Mutations in a minibinder designed against a cupin domain

The target is a cupin type-2 domain-containing protein from Aquificaceae.

Target sequence: MKVNLLKVPFDESRTRHTLAYDSKEARLVVFSMPPGSEVPPHTSPSRVLLYCAKGSGEFLKGKDWIAVEEGDVVACEPLEPHGMKASTPMIVVATIAPAP

Starting binder sequence: MEELYRKYLEIKAKHPEVDPRYSHAVASYVTNEYFEKKEGINVEAGKKRAESQIPPEAKEVMRELKAVFEEALK

Computed backbone of the complex, before any changes:
């Protein structure tokens, strides 16, 4: 299965998410975020890796909002809070393992 | 956090009859409450989503995990 992460749907009015891959071992979700949008803090027993595929913003890791730009990856440990804020139009690829 | 995750895995292993998706939701819910209380992080949307996915058969997992996290708050 192939997905082009830069050709996912984008809506200037709201964050959209695209389920790009799903199995019990791993899930890949692509977030298309307009500038100024947020995905609020959340925890999960899965390991979550957040990849900024386009744009810039901030990723939450634990208590720290980390500035990110295109190419940056932030890895969140199991049960560690994670979240996202978009400064520009931003595409985030979330790798979730194991899948929920 | 590593110790709390290990305790979660132990509790999950004690309840093989519970669908892993429900144990996942319980862990998210309990951990969201923990960070809200300990760090003041606003996790309300995540709590509601996890809570809606927790069926009656996962109640014992929830009880056990809540006890672990409440002790960690002390």
């Amino acid at each position: 299965m192939k997905v082009n992460l830069l050709k996912v749907p984008f809506d200037e009015s709201r964050t959209r998410h695209t389920l790009a891959y799903d199995s019990k071992e791993a899930r890949l979700v692509v977030f298309s975020m307009p500038p100024g949008s947020e995905v609020p803090p959340h925890t999960s027993p899965s390991r979550v890796l957040l990849y900024c595929a386009k744009g810039s913003g901030e990723f939450l890791k634990g208590k720290d909002w980390i500035a990110v730009e295109e190419g940056d990856v932030v890895a969140c440990e199991p049960l560690e809070p994670h979240g996202m804020k978009a400064s520009t139009p931003m595409i985030v690829v979330a790798t979730i393992a194991p899948a929920p | 956090m590593e110790e709390l995750y290990r305790k979660y895995l132990e509790i999950k292993a004690k309840h093989p009859e519970v669908d892993p998706r429900y144990s996942h939701a319980v862990a998210s819910y309990v951990t969201n409450e923990y960070f809200e209380k300990k760090e003041g992080i606003n996790v309300e949307a995540g709590k509601k989503r996890a809570e809606s996915q927790i069926p009656p058969e996962a109640k014992e997992v929830m009880r056990e995990l809540k006890a672990v996290f409440e002790e960690a708050l002390k």

All structures and effects on binding described here are computed predictions, presumably reasonable but never measured.

The first mutant carries F69Y, and its predicted affinity is lower than that of the starting binder, which remains the template (the best design so far, on which each mutant is built). Position 69 lies in the binder's fourth helix and only grazes target L79 with either side chain, so the contacts do not explain the cost of the added hydroxyl.

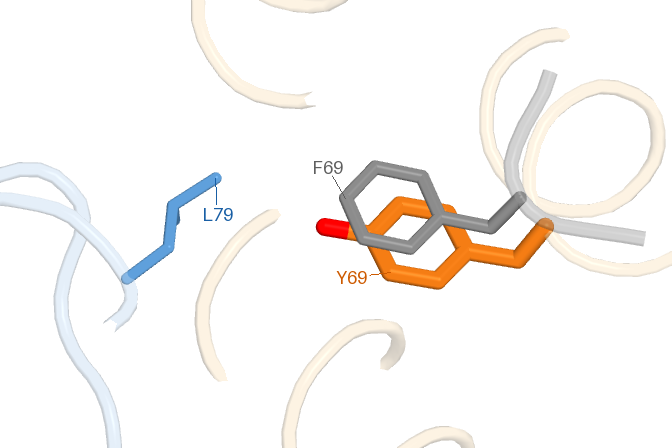
F69Y beside target L79, with the old side chain in gray, the new one in orange and the target in blue. In every panel, a dashed line is a polar contact in that particular model; the text follows the consensus of the predictions, so the two can differ.

I41K, in the loop after the binder's second helix, greatly decreases predicted affinity. The template's isoleucine rests against target P41 and P81, whereas the mutant cannot be placed reliably on the target. Proline rings offer a nonpolar surface, which a branched hydrocarbon probably covers better than a flexible, charged lysine does.

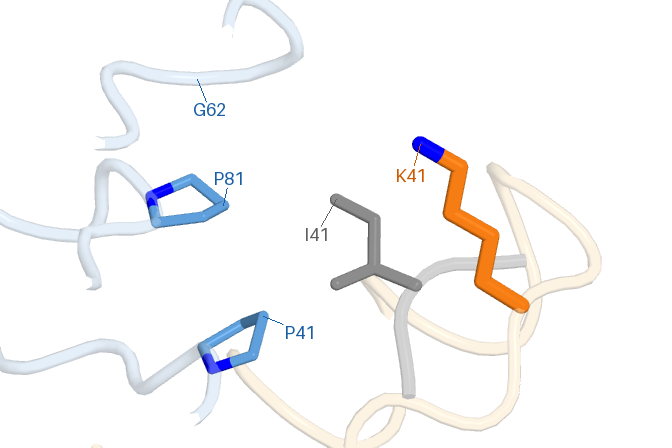
I41K superimposed on the template's pose, with target P41, G62 and P81.

F35A, in the second helix, is predicted to be very harmful. The phenylalanine lies against target T43 and P81, and without it no dependable complex emerges. Alanine presumably falls well short of the surface that the ring covers.

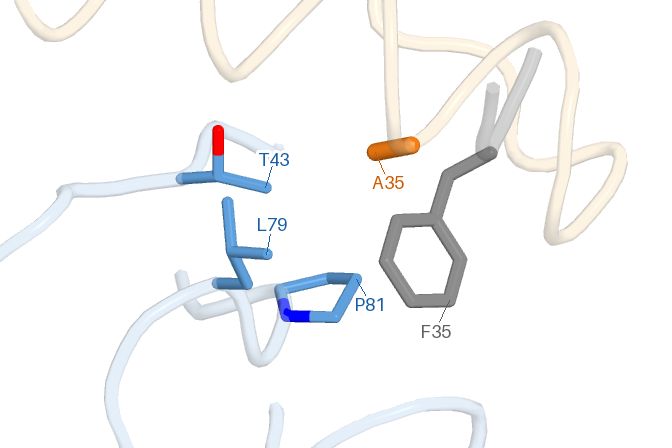
F35A with target T43, L79 and P81.

The mutant combining Y5W and N32H underperforms badly in silico. In the template, Y5 of the first helix contacts target P45, P78 and L79, while N32 of the second helix hydrogen bonds to target T43, including its backbone. Both replacements are bulkier and could crowd these sites, but the mutant's binding mode is uncertain and neither mutation can be blamed alone.

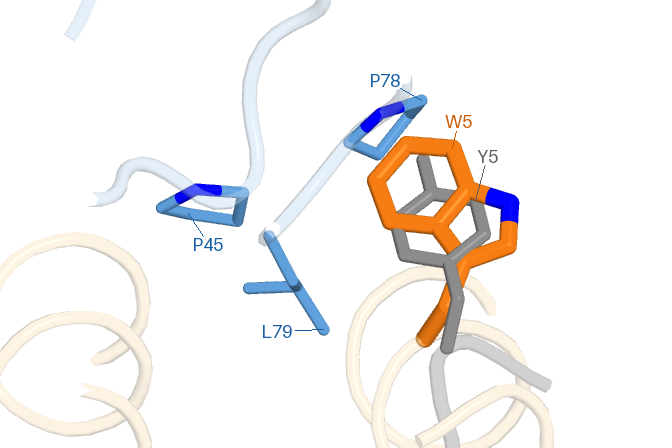
Y5W with target P45, P78 and L79.

With A27L and I41V together, predicted affinity is much lower, and the binder finds no convincing position. Binder A27, in the second helix, sits against target P45, where leucine may not fit. Valine shortens the loop side chain that reaches target P41 and P81. Crowding at one site, looser packing at the other, or both could be responsible.

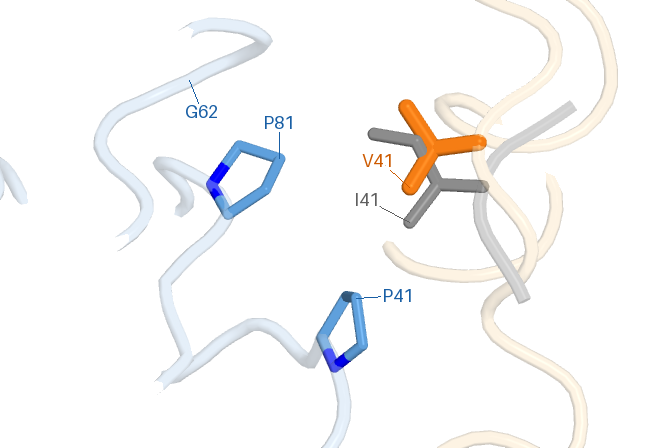
I41V with target P41, G62 and P81.

Pairing Y8Q with N42A sharply decreases predicted affinity. The template's Y8, in the first helix, leans on target P45, while its loop residue N42 only brushes target P41. Aromatic rings pack well on proline, which makes the lost tyrosine the likelier cause, although the mutations are not separated here and the mutant yields no trustworthy structure of the complex.

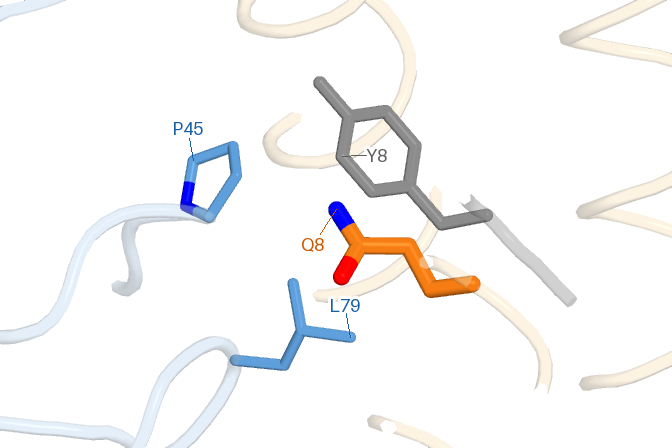
Y8Q with target P45 and L79.

R21T and V43K are jointly predicted to be very harmful. Binder R21, in the second helix, scarcely reaches target P100, whereas binder V43, in the loop, lies on target P41. Placing a charge against that proline is a plausible problem, but the mutant's placement is unresolved and a contribution from R21T cannot be excluded.

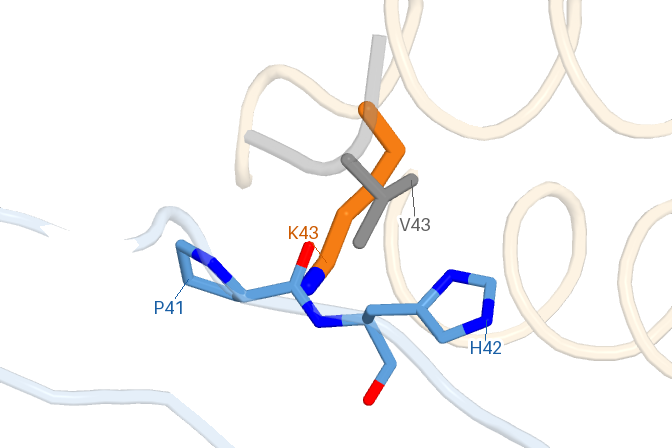
V43K superimposed on the template's pose, with target P41 and H42.

Y5M on its own gives a far lower predicted affinity, with no credible bound arrangement. Methionine is hydrophobic, but it lacks the flat, rigid ring that tyrosine lays across target P45, P78 and L79. The site seems to select for shape as well as hydrophobicity, which would also fit the poor result of the mutant containing Y5W.

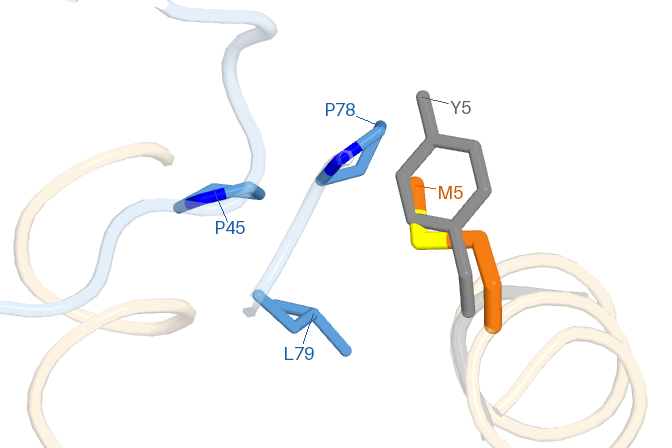
Y5M overlaid on the template's pose, with target P45, P78 and L79.

The F35M mutant strongly underperforms the template in silico and cannot be positioned with any certainty. Methionine retains much more nonpolar bulk than alanine, yet it too fails to stand in for phenylalanine against target T43 and P81. Taken together, the two substitutions suggest that the aromatic ring itself matters.

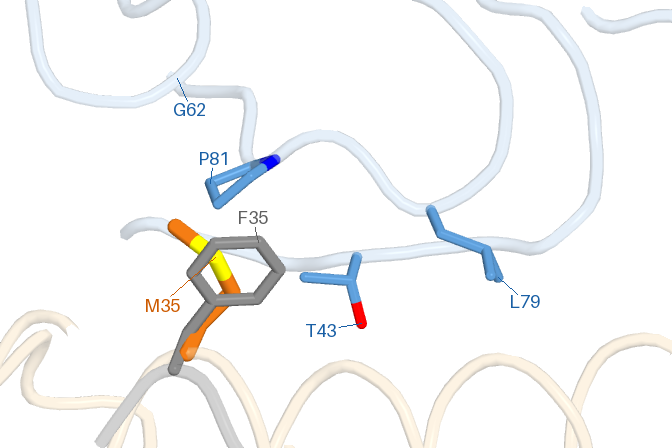
F35M overlaid on the template's pose, with target T43, G62, L79 and P81.

Predicted affinity decreases steeply when R49Y is combined with F69L. In the template, R49 of the third helix hydrogen bonds to target H42, and F69 is at the fringe of target L79. Tyrosine may be unable to reproduce the arginine's bond, or leucine may disturb the binder's own packing. Without a reliable model of this complex, the question stays open.

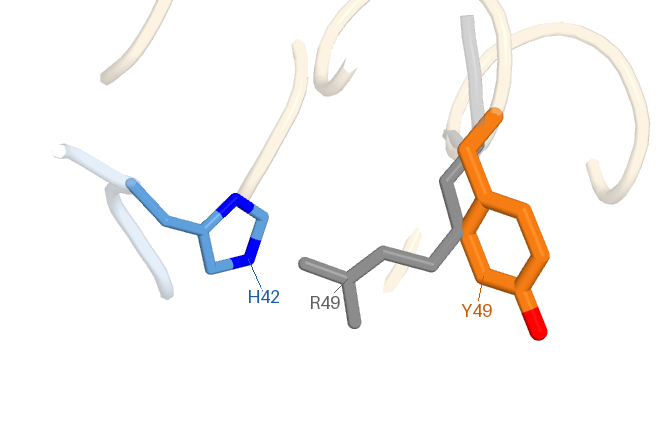
R49Y superimposed on the template's pose, with target H42.

Y8L is predicted to be highly harmful, and it leaves the binder without a well-defined place on the target. This time the loss of the tyrosine that meets target P45 is isolated. Since nonpolar leucine fares poorly, as does the mutant containing polar glutamine, an aromatic face is probably what suits this proline.

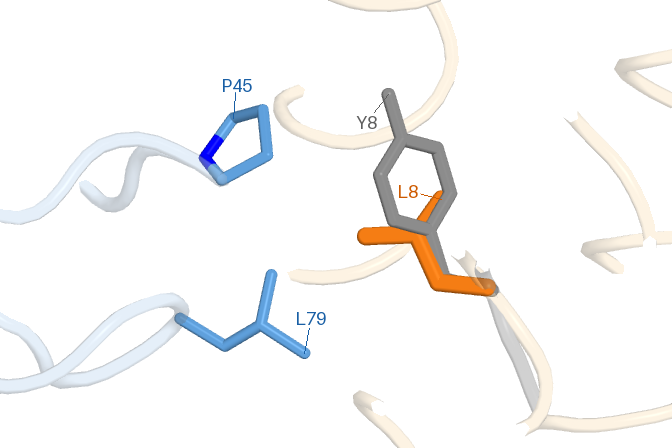
Y8L with target P45 and L79.

V43M increases predicted affinity, and this mutant becomes the template. Valine contacts only target P41, while methionine keeps that contact and extends to target H42. The longer, uncharged side chain appears to cover more of the target loop, enough to outweigh the loss of a hydrogen bond between binder S28 and target H42.

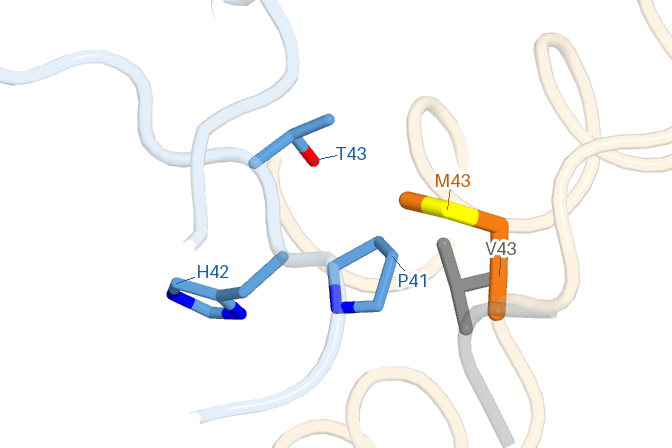
V43M with target P41, H42 and T43.

Adding N32A and E39D, both in the second helix, gives a mutant that outperforms the template in silico and replaces it. Alanine gives up the asparagine's side-chain hydrogen bonding to target T43, although its backbone bonds to that residue. At binder position 39, the glutamate's salt bridge with target K63 becomes a simple packing contact from aspartate. The contacts do not readily explain the gain. Shorter side chains might let the helix settle more comfortably, but neither mutation can be credited separately.

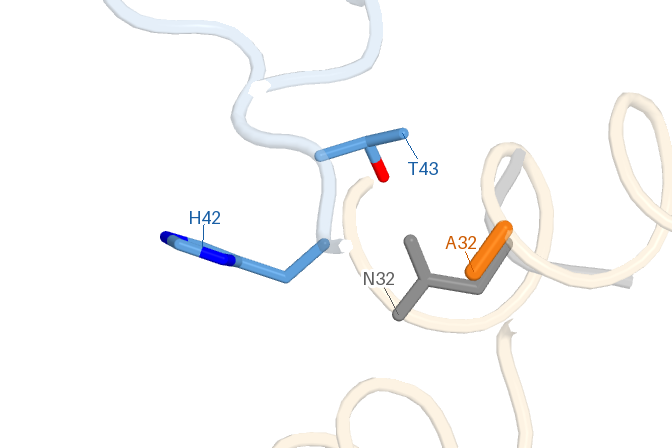
N32A with target H42 and T43.

A32D with M43H leaves predicted affinity essentially unchanged, so the template is retained. Aspartate keeps the backbone bond to target T43, adds further hydrogen bonding to it, and packs against both it and target H42. Histidine preserves the methionine's contacts with target P41 and H42 and also reaches target P81. Elsewhere, binder H24 gains a hydrogen bond to target S46, while binder I41 loses touch with target P81. That loss, or the cost of burying polar groups, may cancel the benefit of the new contacts.

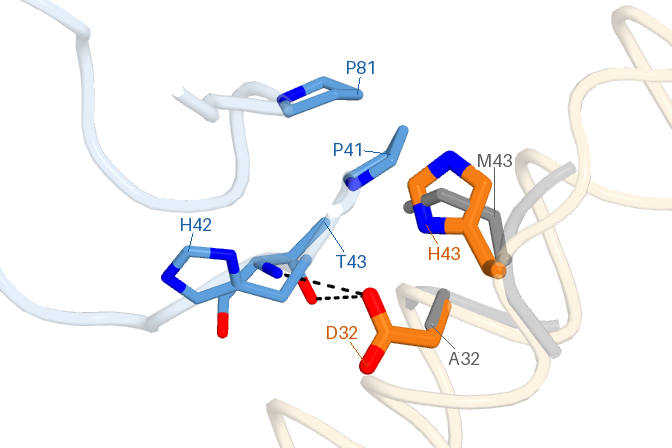
M43H and A32D with target P41, H42, T43 and P81.

The combination of T31S and F69Y is predicted to be helpful, and both mutations pass into the template. In the second helix, threonine rests against target T43 and L79; serine stays against L79 and makes a hydrogen bond to T43. Binder Y69 still hardly meets target L79. Meanwhile, binder M1 picks up target E80, and binder M43 lets go of target H42. Because F69Y alone lowers predicted affinity in the starting binder, the serine is the likelier source of the gain, though the background differs and T31S is not tested alone.

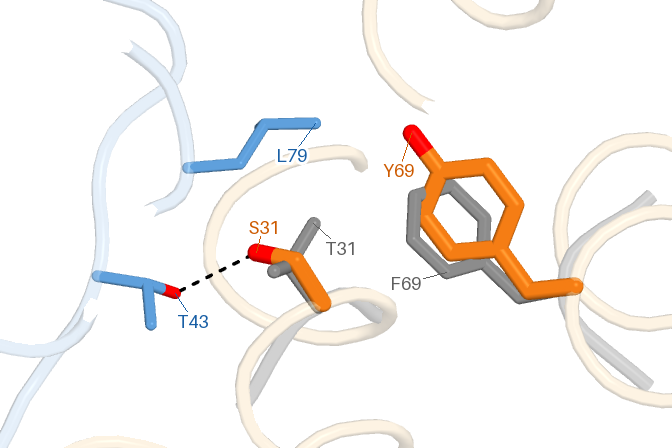
T31S and F69Y with target T43 and L79.

Predicted affinity is lower with I41F, which is not kept. In the current template, the isoleucine touches target P41, K63 and P81. Phenylalanine holds on to P41 but trades the other two for target L60. Binder H24 gains a hydrogen bond to target S46 and binder M43 regains target H42, yet these do not compensate. Isoleucine seems to fit between the target prolines better than the larger ring does.

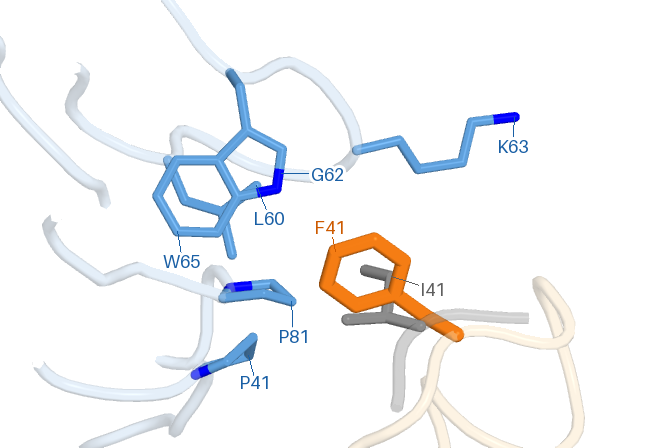
I41F with target P41, L60, G62, K63, W65 and P81.

A mutant bearing R21P and S31D underperforms in silico. Proline makes fuller contact with target P100 than arginine does, and aspartate keeps the serine's interactions with target T43 and L79 while also packing against T43. Binder M43 reaches target H42 again, but the backbone bond from binder A32 to target T43 disappears. That loss, a charge beside the target's nonpolar L79, or proline's effect on the helix could each contribute.

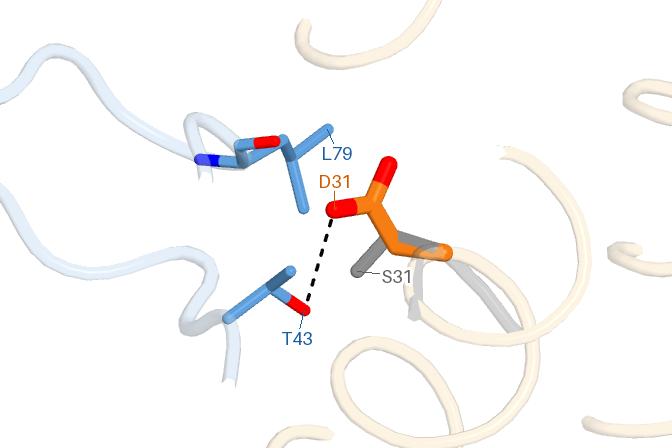
S31D with target T43 and L79.

L4W together with G46Y greatly decreases predicted affinity, and no reliable complex is obtained. In the template, L4 of the first helix only skims target L79, and G46 of the third helix just approaches target P41 and H42. There may be too little room for a large ring at one or both sites, particularly where glycine has no side chain at all.

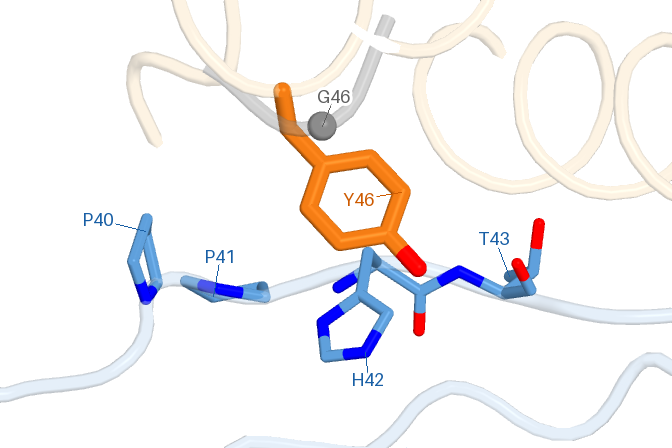
G46Y overlaid on the template's pose, with target P40, P41, H42 and T43.

The best design overall carries T31S, N32A, E39D, V43M and F69Y. Its predicted affinity is much higher than that of the starting binder, and its interface is modelled with confidence.

Final binder sequence: MEELYRKYLEIKAKHPEVDPRYSHAVASYVSAEYFEKKDGINMEAGKKRAESQIPPEAKEVMRELKAVYEEALK

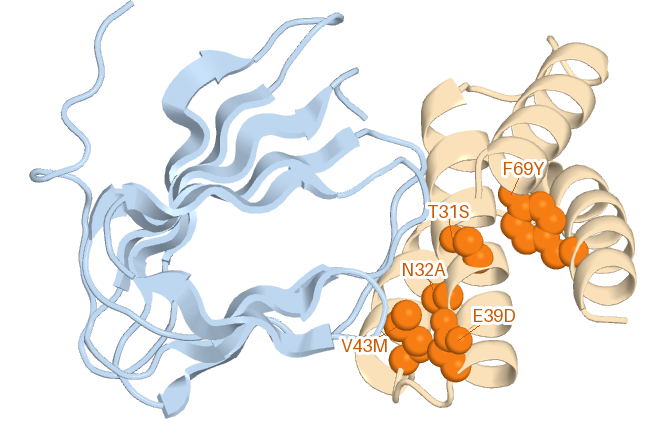
The final complex, with the target in pale blue, the binder in pale orange and the side chains that differ from the start as orange spheres.

The predictions favor a binder that covers this target's proline-rich loops with closely fitting aromatic and nonpolar side chains. They call for tyrosine at binder position 5 against target P45, P78 and L79, tyrosine at 8 against target P45, and phenylalanine at 35 against target P81. In the binder's loop, isoleucine at 41 spans target P41, K63 and P81, and a longer, uncharged residue such as methionine at 43 covers target P41 and P81.

Along the second helix, the favored residues are mostly small. Binder S28, S31 and the backbone of A32 hydrogen bond to target T43, while binder A27 sits on target P45 and binder D39 meets target K63. Binder H24 bonds to target S44 and lies against target P45 and P100. These preferences are less certain, since H24 and S28 are never varied and the others change only in pairs.

The predictions argue most clearly against removing the rings at binder positions 5, 8 and 35, and against lysine or phenylalanine at 41. Paired mutations also cast doubt on lysine at 43, aspartate at 31 and added bulk at 4, 27 or 46. Extra contacts alone do not ensure a higher predicted affinity, and the favored designs are those that preserve the packing on the target's prolines together with the hydrogen bonding to its T43.